# Nanobody recognition of a Rokubacteria cupin protein

The target is a cupin domain-containing protein from unclassified Candidatus Rokubacteria.

Target sequence, possibly one domain of the protein: MKIRIRDHVAYLPDKLAKVALATTPRAQLDLYCVAPGQAQKPHTHADQDKVYVVLEGEGRVSLGAAEERLQAGEAVVAPAGTAHGLVNDGPAPLLVLVVVVPPPPHA

Starting nanobody, numbered sequentially along the chain: EVQLQASGGGLVQAGGSLRLSCAASGSFSYVGAWAWYRQSPGKERELVAKSAYGITKYADSVKGRFTISNDAAKNTVDLQMNSLKPEDTAVYYCNAVVLRKRGGPTVAEDVWGQGTQVTVSS

A model of the two together, with the target as the first chain:
Amino acid sequence: MKIRIRDHVAYLPDKLAKVALATTPRAQLDLYCVAPGQAQKPHTHADQDKVYVVLEGEGRVSLGAAEERLQAGEAVVAPAGTAHGLVNDGPAPLLVLVVVVPPPPHA
Amino acid sequence: EVQLQASGGGLVQAGGSLRLSCAASGSFSYVGAWAWYRQSPGKERELVAKSAYGITKYADSVKGRFTISNDAAKNTVDLQMNSLKPEDTAVYYCNAVVLRKRGGPTVAEDVWGQGTQVTVSS
Repeated sequence: MKIRIRDHVAYLPDKLAKVALATTPRAQLDLYCVAPGQAQKPHTHADQDKVYVVLEGEGRVSLGAAEERLQAGEAVVAPAGTAHGLVNDGPAPLLVLVVVVPPPPHA
Repeated sequence: EVQLQASGGGLVQAGGSLRLSCAASGSFSYVGAWAWYRQSPGKERELVAKSAYGITKYADSVKGRFTISNDAAKNTVDLQMNSLKPEDTAVYYCNAVVLRKRGGPTVAEDVWGQGTQVTVSS
């Protein structure tokens, strides 16, 4: 099923928007829409790998003790058990495609 | 279900002004992005202006003449069109991306209003 990612871009006033694009039994695909100054606090998933792919803008991704600045066309992988977070500290919107393998539980 | 209702079109002389308005109603949590598009006969729909997170962008052809603004409390977006030219004649469409959460992940829906005709006479 084709997804037109730009049709899903939306922002929230007080936190980044995690917009669900697709879920399969093996993967969750999200779009993170991160307005200037918004962040996802560092956190760890014991059982899930996470891939961040920057589609537009640039931001800082933390991976354990390390930090990477990413721009459009760049990606990082946070393997299970690795602390990871994301910050948009610039003046422009940041769009990040996020794949979580396997999907997180919902309840 | 989400609906966009646009108003404010009409006939105006070149150099004049119009204000378009669009309101979102229905079941949603938040309007996360607004845009205005236009379509002239025989052409593809083109972006005129967009507004999200307090930042606005405009097509080059309208920059300095048109202003997009929105009211989060009312769930409305307006397009103030000044110094209108005959080439601004088109059907104008409002567009929104709405967010909703119903006991699950946040989902976005791209919603379009019905067009409103703007005609600028020379």

All structures and binding effects described here are computed estimates that have not been tested by experiment.

## 1. Y53F and V97I

With Y53F in CDR2 and V97I in CDR3, the nanobody was predicted to bind far worse than the starting design, which remained the baseline. Binder Y53 had rested against target Y11, A35, P36 and P93, and binder V97 against target H8, V9 and A10. Although the changes only removed a hydroxyl and added a methyl group, the variant had no reliable binding geometry, leaving the cause unclear.

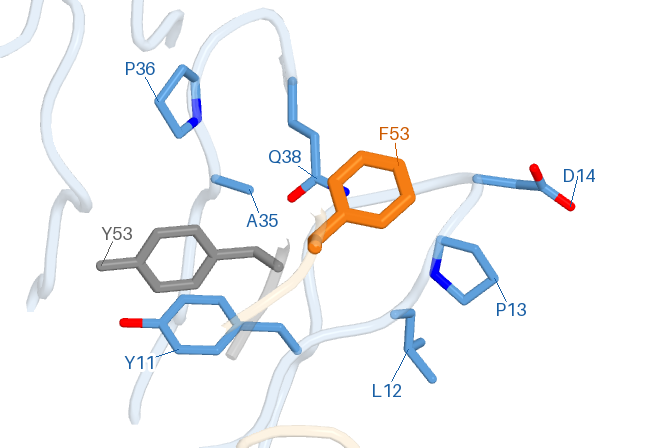
Y53F near target Y11, P13, A35 and P36, with the old side chain in gray, the new one in orange and target residues in blue. These views use one predicted model apiece and draw its polar contacts as dashes; the text counts only contacts that most of the models share.

## 2. Y30S and T106V

Y30S in CDR1, together with T106V in CDR3, made predicted binding much worse. Binder Y30 had covered target L12 and P13, a nonpolar patch that serine is probably too small to shield. Binder T106 had formed a main-chain hydrogen bond with target A20. Valine could in principle do the same, but the complex was too uncertain to tell.

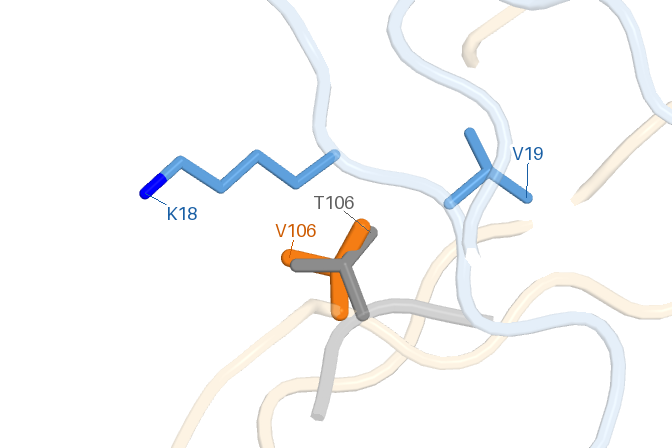
T106V beside target K18 and V19.

## 3. Y53L and D110E

The variant carrying Y53L and the CDR3 mutation D110E was predicted to bind far worse. Leucine removed the flat ring that had lain among target Y11, A35, P36 and P93. Binder D110 had sat against the similarly charged target D7, and glutamate lengthened the side chain without removing that charge. No dependable complex emerged to show which mattered.

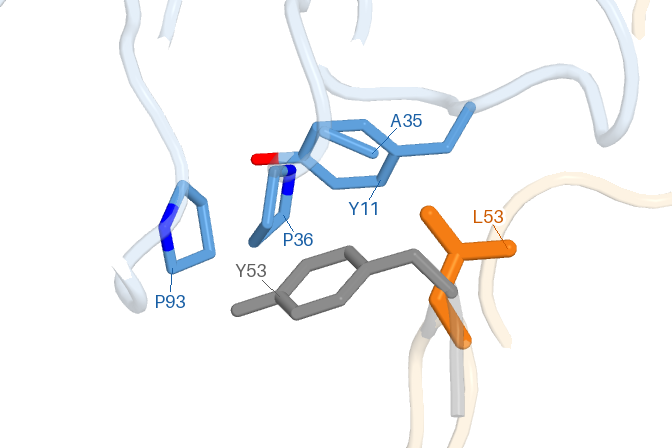
Y53L among target Y11, A35, P36 and P93.

## 4. G32R and Y53S

Predicted binding fell sharply when G32R in CDR1 was combined with Y53S. Binder G32 had hydrogen-bonded to target Y11, backbone to backbone, and such a close approach may leave no room for arginine. Serine at binder position 53 also offered little surface to the target loops. Both explanations are inferences, since the variant could not be placed with confidence.

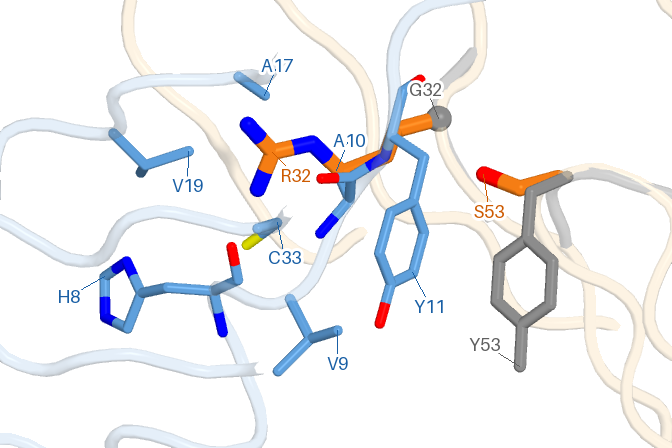
G32R and Y53S laid onto the baseline pose, near target V9, A10, Y11 and V19.

## 5. Y30R and L99I

Y30R and the CDR3 mutation L99I gave a design expected to bind much worse, with no well-defined interface. Binder Y30 and L99 had shared target L12, with Y30 also touching target P13 and L99 target A10. Arginine may have brought a poorly accommodated charge to this nonpolar patch, while isoleucine, which branches nearer the backbone, may have fitted it differently.

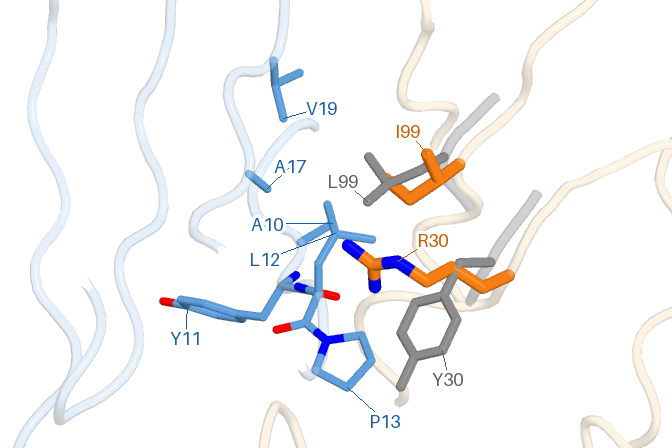
Y30R and L99I laid onto the baseline pose, near target A10, L12 and P13.

## 6. G104D and T106Y

The CDR3 pair G104D and T106Y was predicted to bind far better and became the baseline. Binder G104 had made no consistent contact, whereas D104 formed a salt bridge with target K18. Binder Y106 kept the main-chain bond to target A20, added one to K18 and laid its side chain against L12. Between the mutations, binder P105 gained contact with target K18.

This part of CDR3 thus met a target strand through backbone pairing, complementary charge and nonpolar contact. Together these plausibly anchored the loop, although the share due to each mutation is unknown.

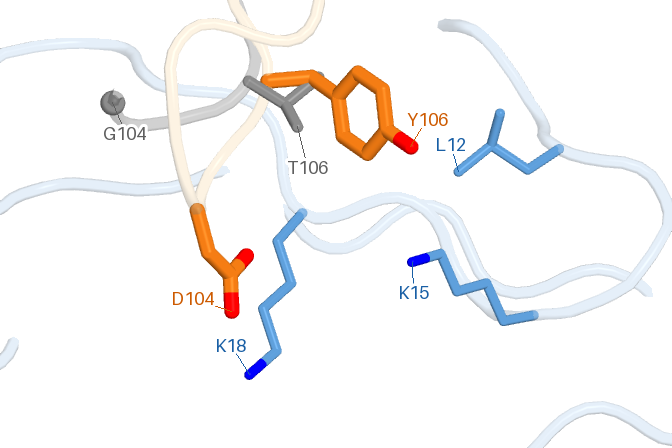
G104D and T106Y beside target L12, K15 and K18.

## 7. Y30Q and Y106A

Relative to the new baseline, Y30Q with Y106A was predicted to bind far worse. Both binder tyrosines had touched target L12, and Y30 had also covered P13. A polar glutamine and a small alanine probably left this surface poorly covered. The variant's position was too uncertain to say whether the backbone bonds to target K18 and A20 survived.

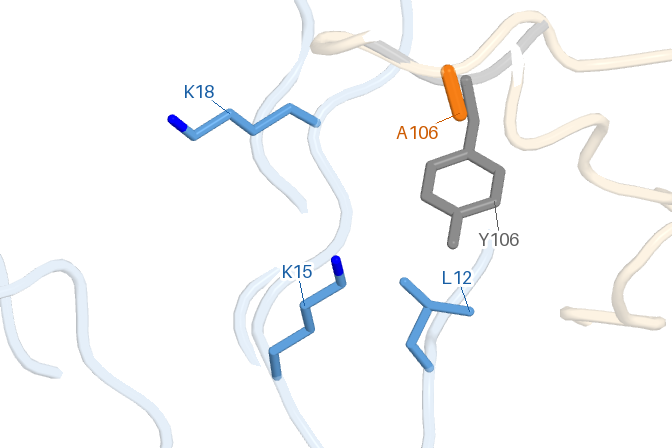
Y106A near target L12, K15 and K18.

## 8. L99N and Y106L

A large loss in predicted binding followed L99N and Y106L. Binder L99 had met target A10 and L12, where the polar amide of asparagine would be expected to fit poorly. Leucine kept binder position 106 nonpolar but replaced the ring that had touched target L12 with a shorter, branched group. No credible binding arrangement was found.

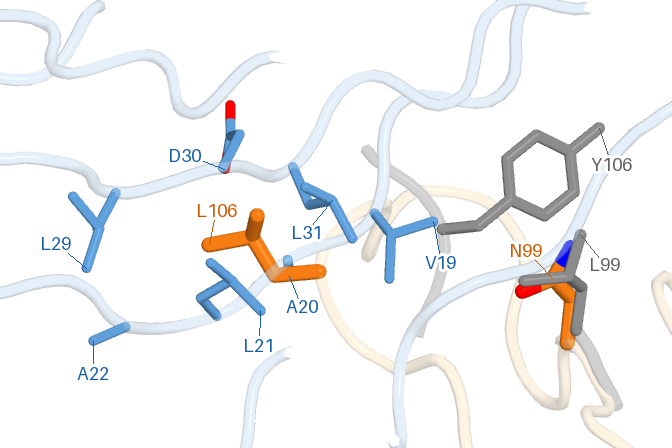
L99N and Y106L laid onto the baseline pose, with target V19, A20, L21 and D30.

## 9. G32K and Y53R

With G32K and Y53R, the design was predicted to bind much worse and lacked a settled orientation. Lysine put a long side chain where binder G32 had bonded to the backbone of target Y11, again suggesting crowding. Arginine replaced a ring that, in this baseline, touched target Y11 and A35. Its own effect could not be separated from the loss of glycine.

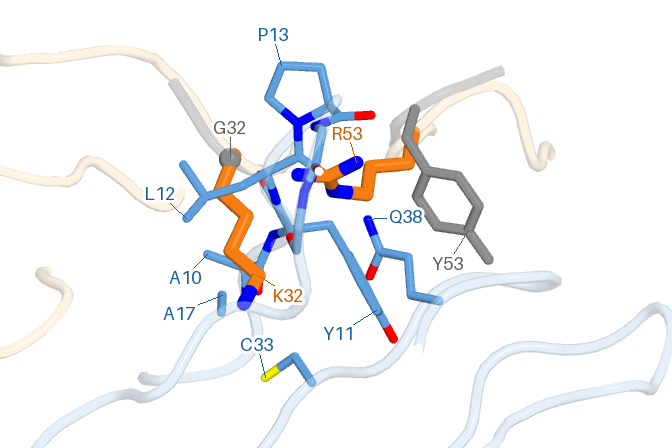
G32K and Y53R laid onto the baseline pose, near target A10, Y11, L12 and P13.

## 10. G32N and Y53F

G32N paired with Y53F also left predicted binding far worse. Asparagine is smaller than lysine or arginine, but might still obstruct the binder's approach to the backbone of target Y11. Phenylalanine retained a ring that could have met target Y11 and A35. As in step 1, however, the variant containing it yielded no trustworthy complex, so neither mutation could be cleared.

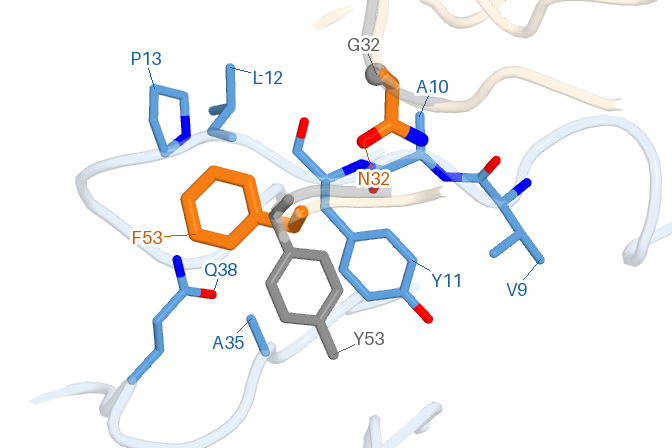
G32N and Y53F laid onto the baseline pose, near target A10, Y11, P13 and A35.

## 11. V97E and P105R

The combination of V97E and P105R was expected to bind far worse. Binder V97 had touched target A10, and burying a carboxylate against that small nonpolar residue would probably be costly. Arginine replaced binder P105, which had rested on target K18 and A20, with a flexible, charged side chain. Without a reliable structure, its contribution remained open.

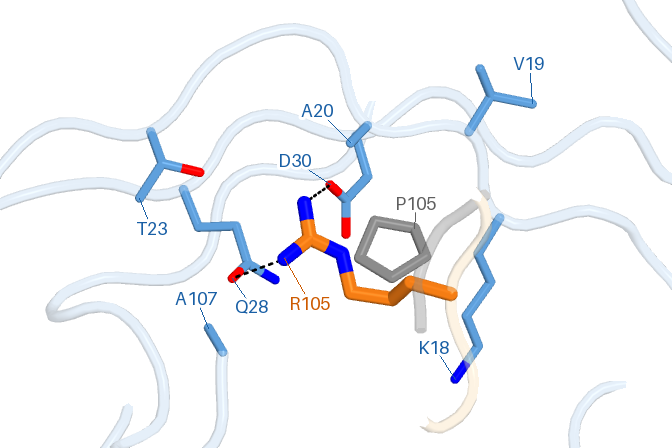
P105R near target K18, A20, Q28 and D30.

## 12. D104L and Y106F

Introducing D104L and Y106F made the modelled binding much worse and the interface indeterminate. Leucine could not reproduce the salt bridge from binder D104 to target K18. Phenylalanine lost only the hydroxyl of binder Y106 and could in principle still have covered target L12. The missing charge was the more obvious explanation, though it was not isolated.

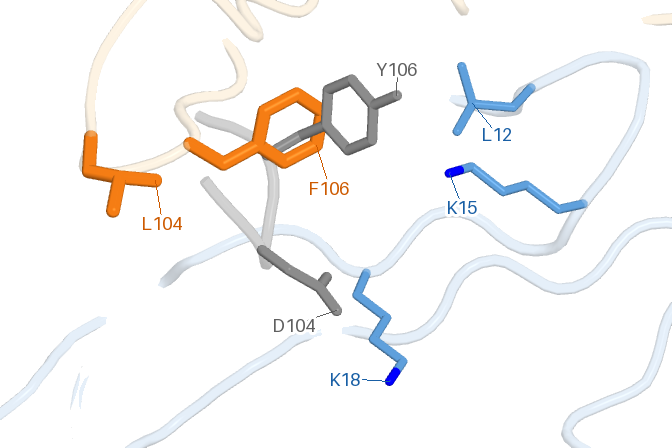
D104L and Y106F laid onto the baseline pose, beside target L12, K15 and K18.

## 13. Y53K and P105S

Y53K with P105S was predicted to bind better, and both mutations were carried forward. Binder K53 kept the tyrosine's contacts with target Y11 and A35, reached L12 and P13, and hydrogen-bonded to the backbone of P13. Lysine can lay its hydrocarbon stem along a surface while its amino group finds a carbonyl, which may explain its fit. Binder S105 still touched target K18 but lost the proline's contact with A20.

An aromatic ring was evidently not required at binder position 53. Arginine offers chemistry similar to lysine's, but in step 9 it had been accompanied by G32K.

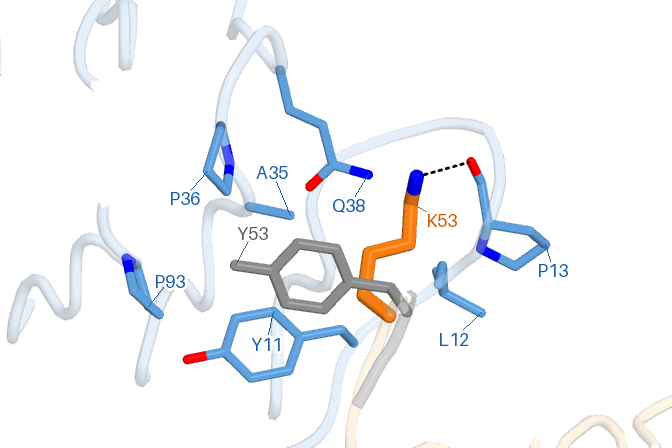
Y53K among target Y11, L12, P13 and A35.

## 14. I55M and S105R

Predicted binding improved with I55M in CDR2 and S105R, and this design became the baseline. The longer binder M55 retained isoleucine's contacts with target P36 and P93 and reached Y11, which binder K53 no longer touched. Where serine had met only target K18, binder R105 lay against A20 and Q28, hydrogen-bonded to Q28 and formed a salt bridge with D30.

Arginine's length and charge appeared well suited to this polar part of the target's strands. Its presence in an improved design also pointed toward V97E as the problem in step 11, although the surrounding sequence had since changed.

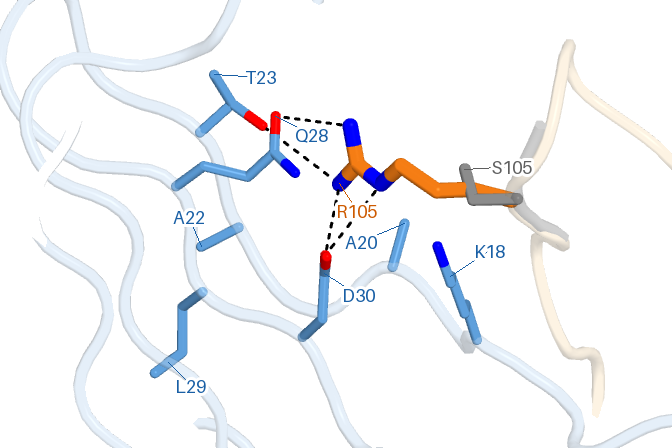
S105R near target K18, A20, Q28 and D30.

## 15. M55V and R105W

The design with M55V and R105W was predicted to bind worse. The shorter binder V55 touched only target P93, giving up Y11 and P36. Binder W105 lay against target K18, A20, D30 and P104 and hydrogen-bonded to D30, but the salt bridge to D30 and the bond to Q28 were gone. Binder D104 also lost its salt bridge with target K18. The broad indole contact apparently did not make up for the lost charge pairs and reduced CDR2 packing.

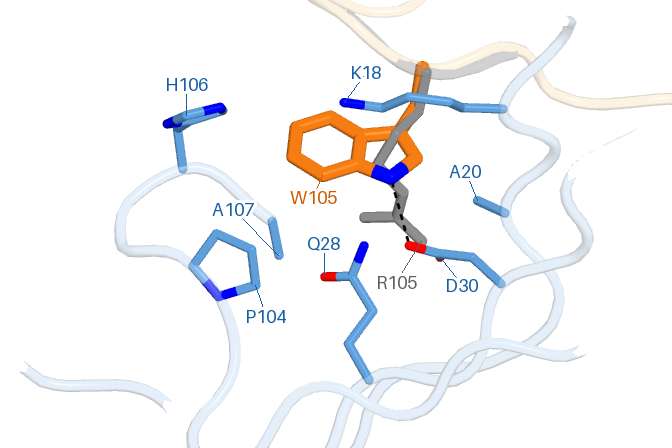
R105W among target K18, A20, Q28, D30 and P104.

## 16. R105D and Y106V

R105D and Y106V together were predicted to bind far worse, with no convincing placement on the target. Aspartate reversed the charge that had paired with target D30, probably turning attraction into repulsion. Valine at binder position 106 also had much less reach toward target L12 than tyrosine.

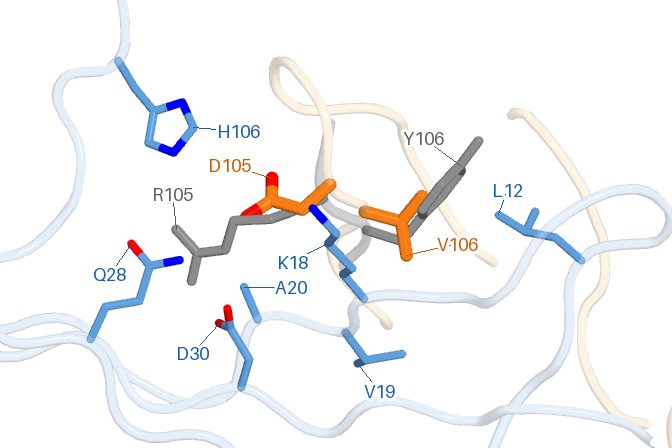
R105D and Y106V near target L12, K18, A20, Q28 and D30.

## 17. R105V and Y106M

With R105V and Y106M, the nanobody was predicted to bind worse than the baseline. Binder V105 touched target K18 and A20 but lost the interactions with Q28 and D30. Binder M106 preserved both the contact with target L12 and the backbone bonds to K18 and A20, which suggested that losing arginine was the larger cost. Binder K101 no longer sat close to the like-charged target K15, but any relief was insufficient.

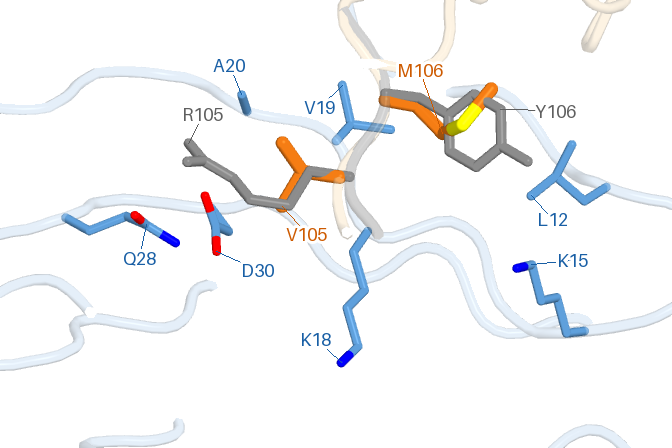
R105V and Y106M near target L12, K18, A20, Q28 and D30.

## 18. Y30I and G32L

Y30I combined with G32L produced a steep drop in predicted binding, and the baseline was retained. Isoleucine kept binder position 30 nonpolar but lacked the flat ring that had covered target L12 and P13. Leucine added bulk where binder G32 had bonded to the backbone of target Y11. The complex was poorly defined, as it had been for every replacement of either residue.

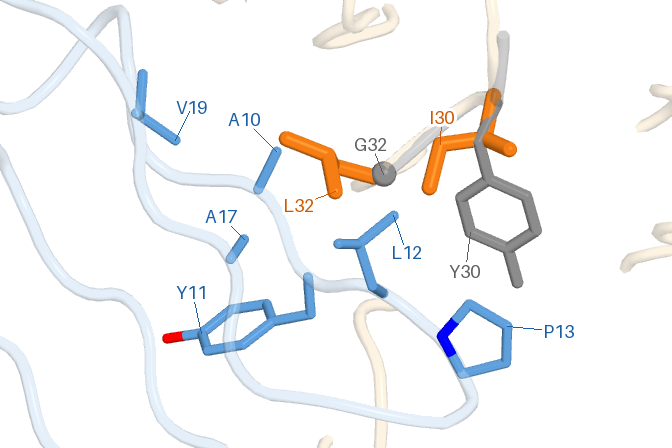
Y30I and G32L laid onto the baseline pose, near target A10, Y11, L12 and P13.

## The resulting design

The best design was the one from step 14, which differed from the start by Y53K, I55M, G104D, P105R and T106Y. It was predicted to bind far better than the starting nanobody, with a confidently modelled interface.

Final sequence: EVQLQASGGGLVQAGGSLRLSCAASGSFSYVGAWAWYRQSPGKERELVAKSAKGMTKYADSVKGRFTISNDAAKNTVDLQMNSLKPEDTAVYYCNAVVLRKRGDRYVAEDVWGQGTQVTVSS

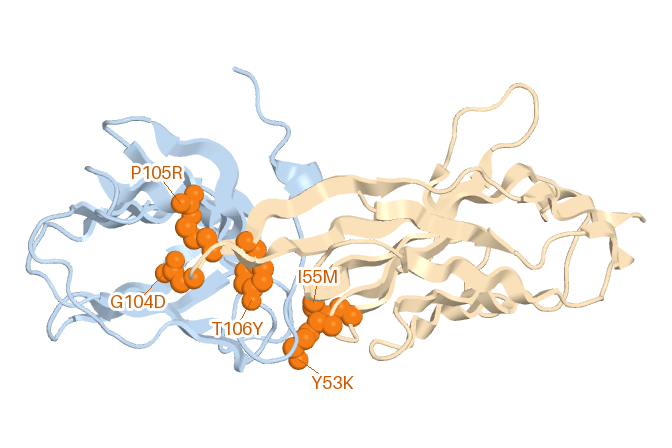
The final complex, with the target in pale blue, the binder in pale orange and side chains that differ from the start as orange spheres.

## What the target asks of a binder

Because mutations always came in pairs, the preferences at individual positions are inferences.

Along the target strands, the predictions favor a CDR3 with aspartate at 104 for target K18 and arginine at 105 for target Q28 and D30. Binder position 106 should pair its backbone with target K18 and A20 while its side chain reaches L12. Tyrosine did this in the best design, and methionine made the same contacts in a variant predicted to bind worse.

Along the target loop from V9 to P13, they favor binder Y30 over L12 and P13, G32 at the backbone of Y11, and nonpolar V97 and L99 against A10. In CDR2, they favor lysine at 53 to bond with the backbone of target P13, and a long nonpolar methionine at 55 to span target Y11, P36 and P93.

The predictions argue against adding a side chain at binder position 32, replacing Y30, putting polar groups at 97 or 99, shortening 55 or 106, and removing or reversing the charges at 104 and 105. Like charges remained between binder D110 and target D7 and between binder K101 and target K15, and whether neutralizing them would help was not tested.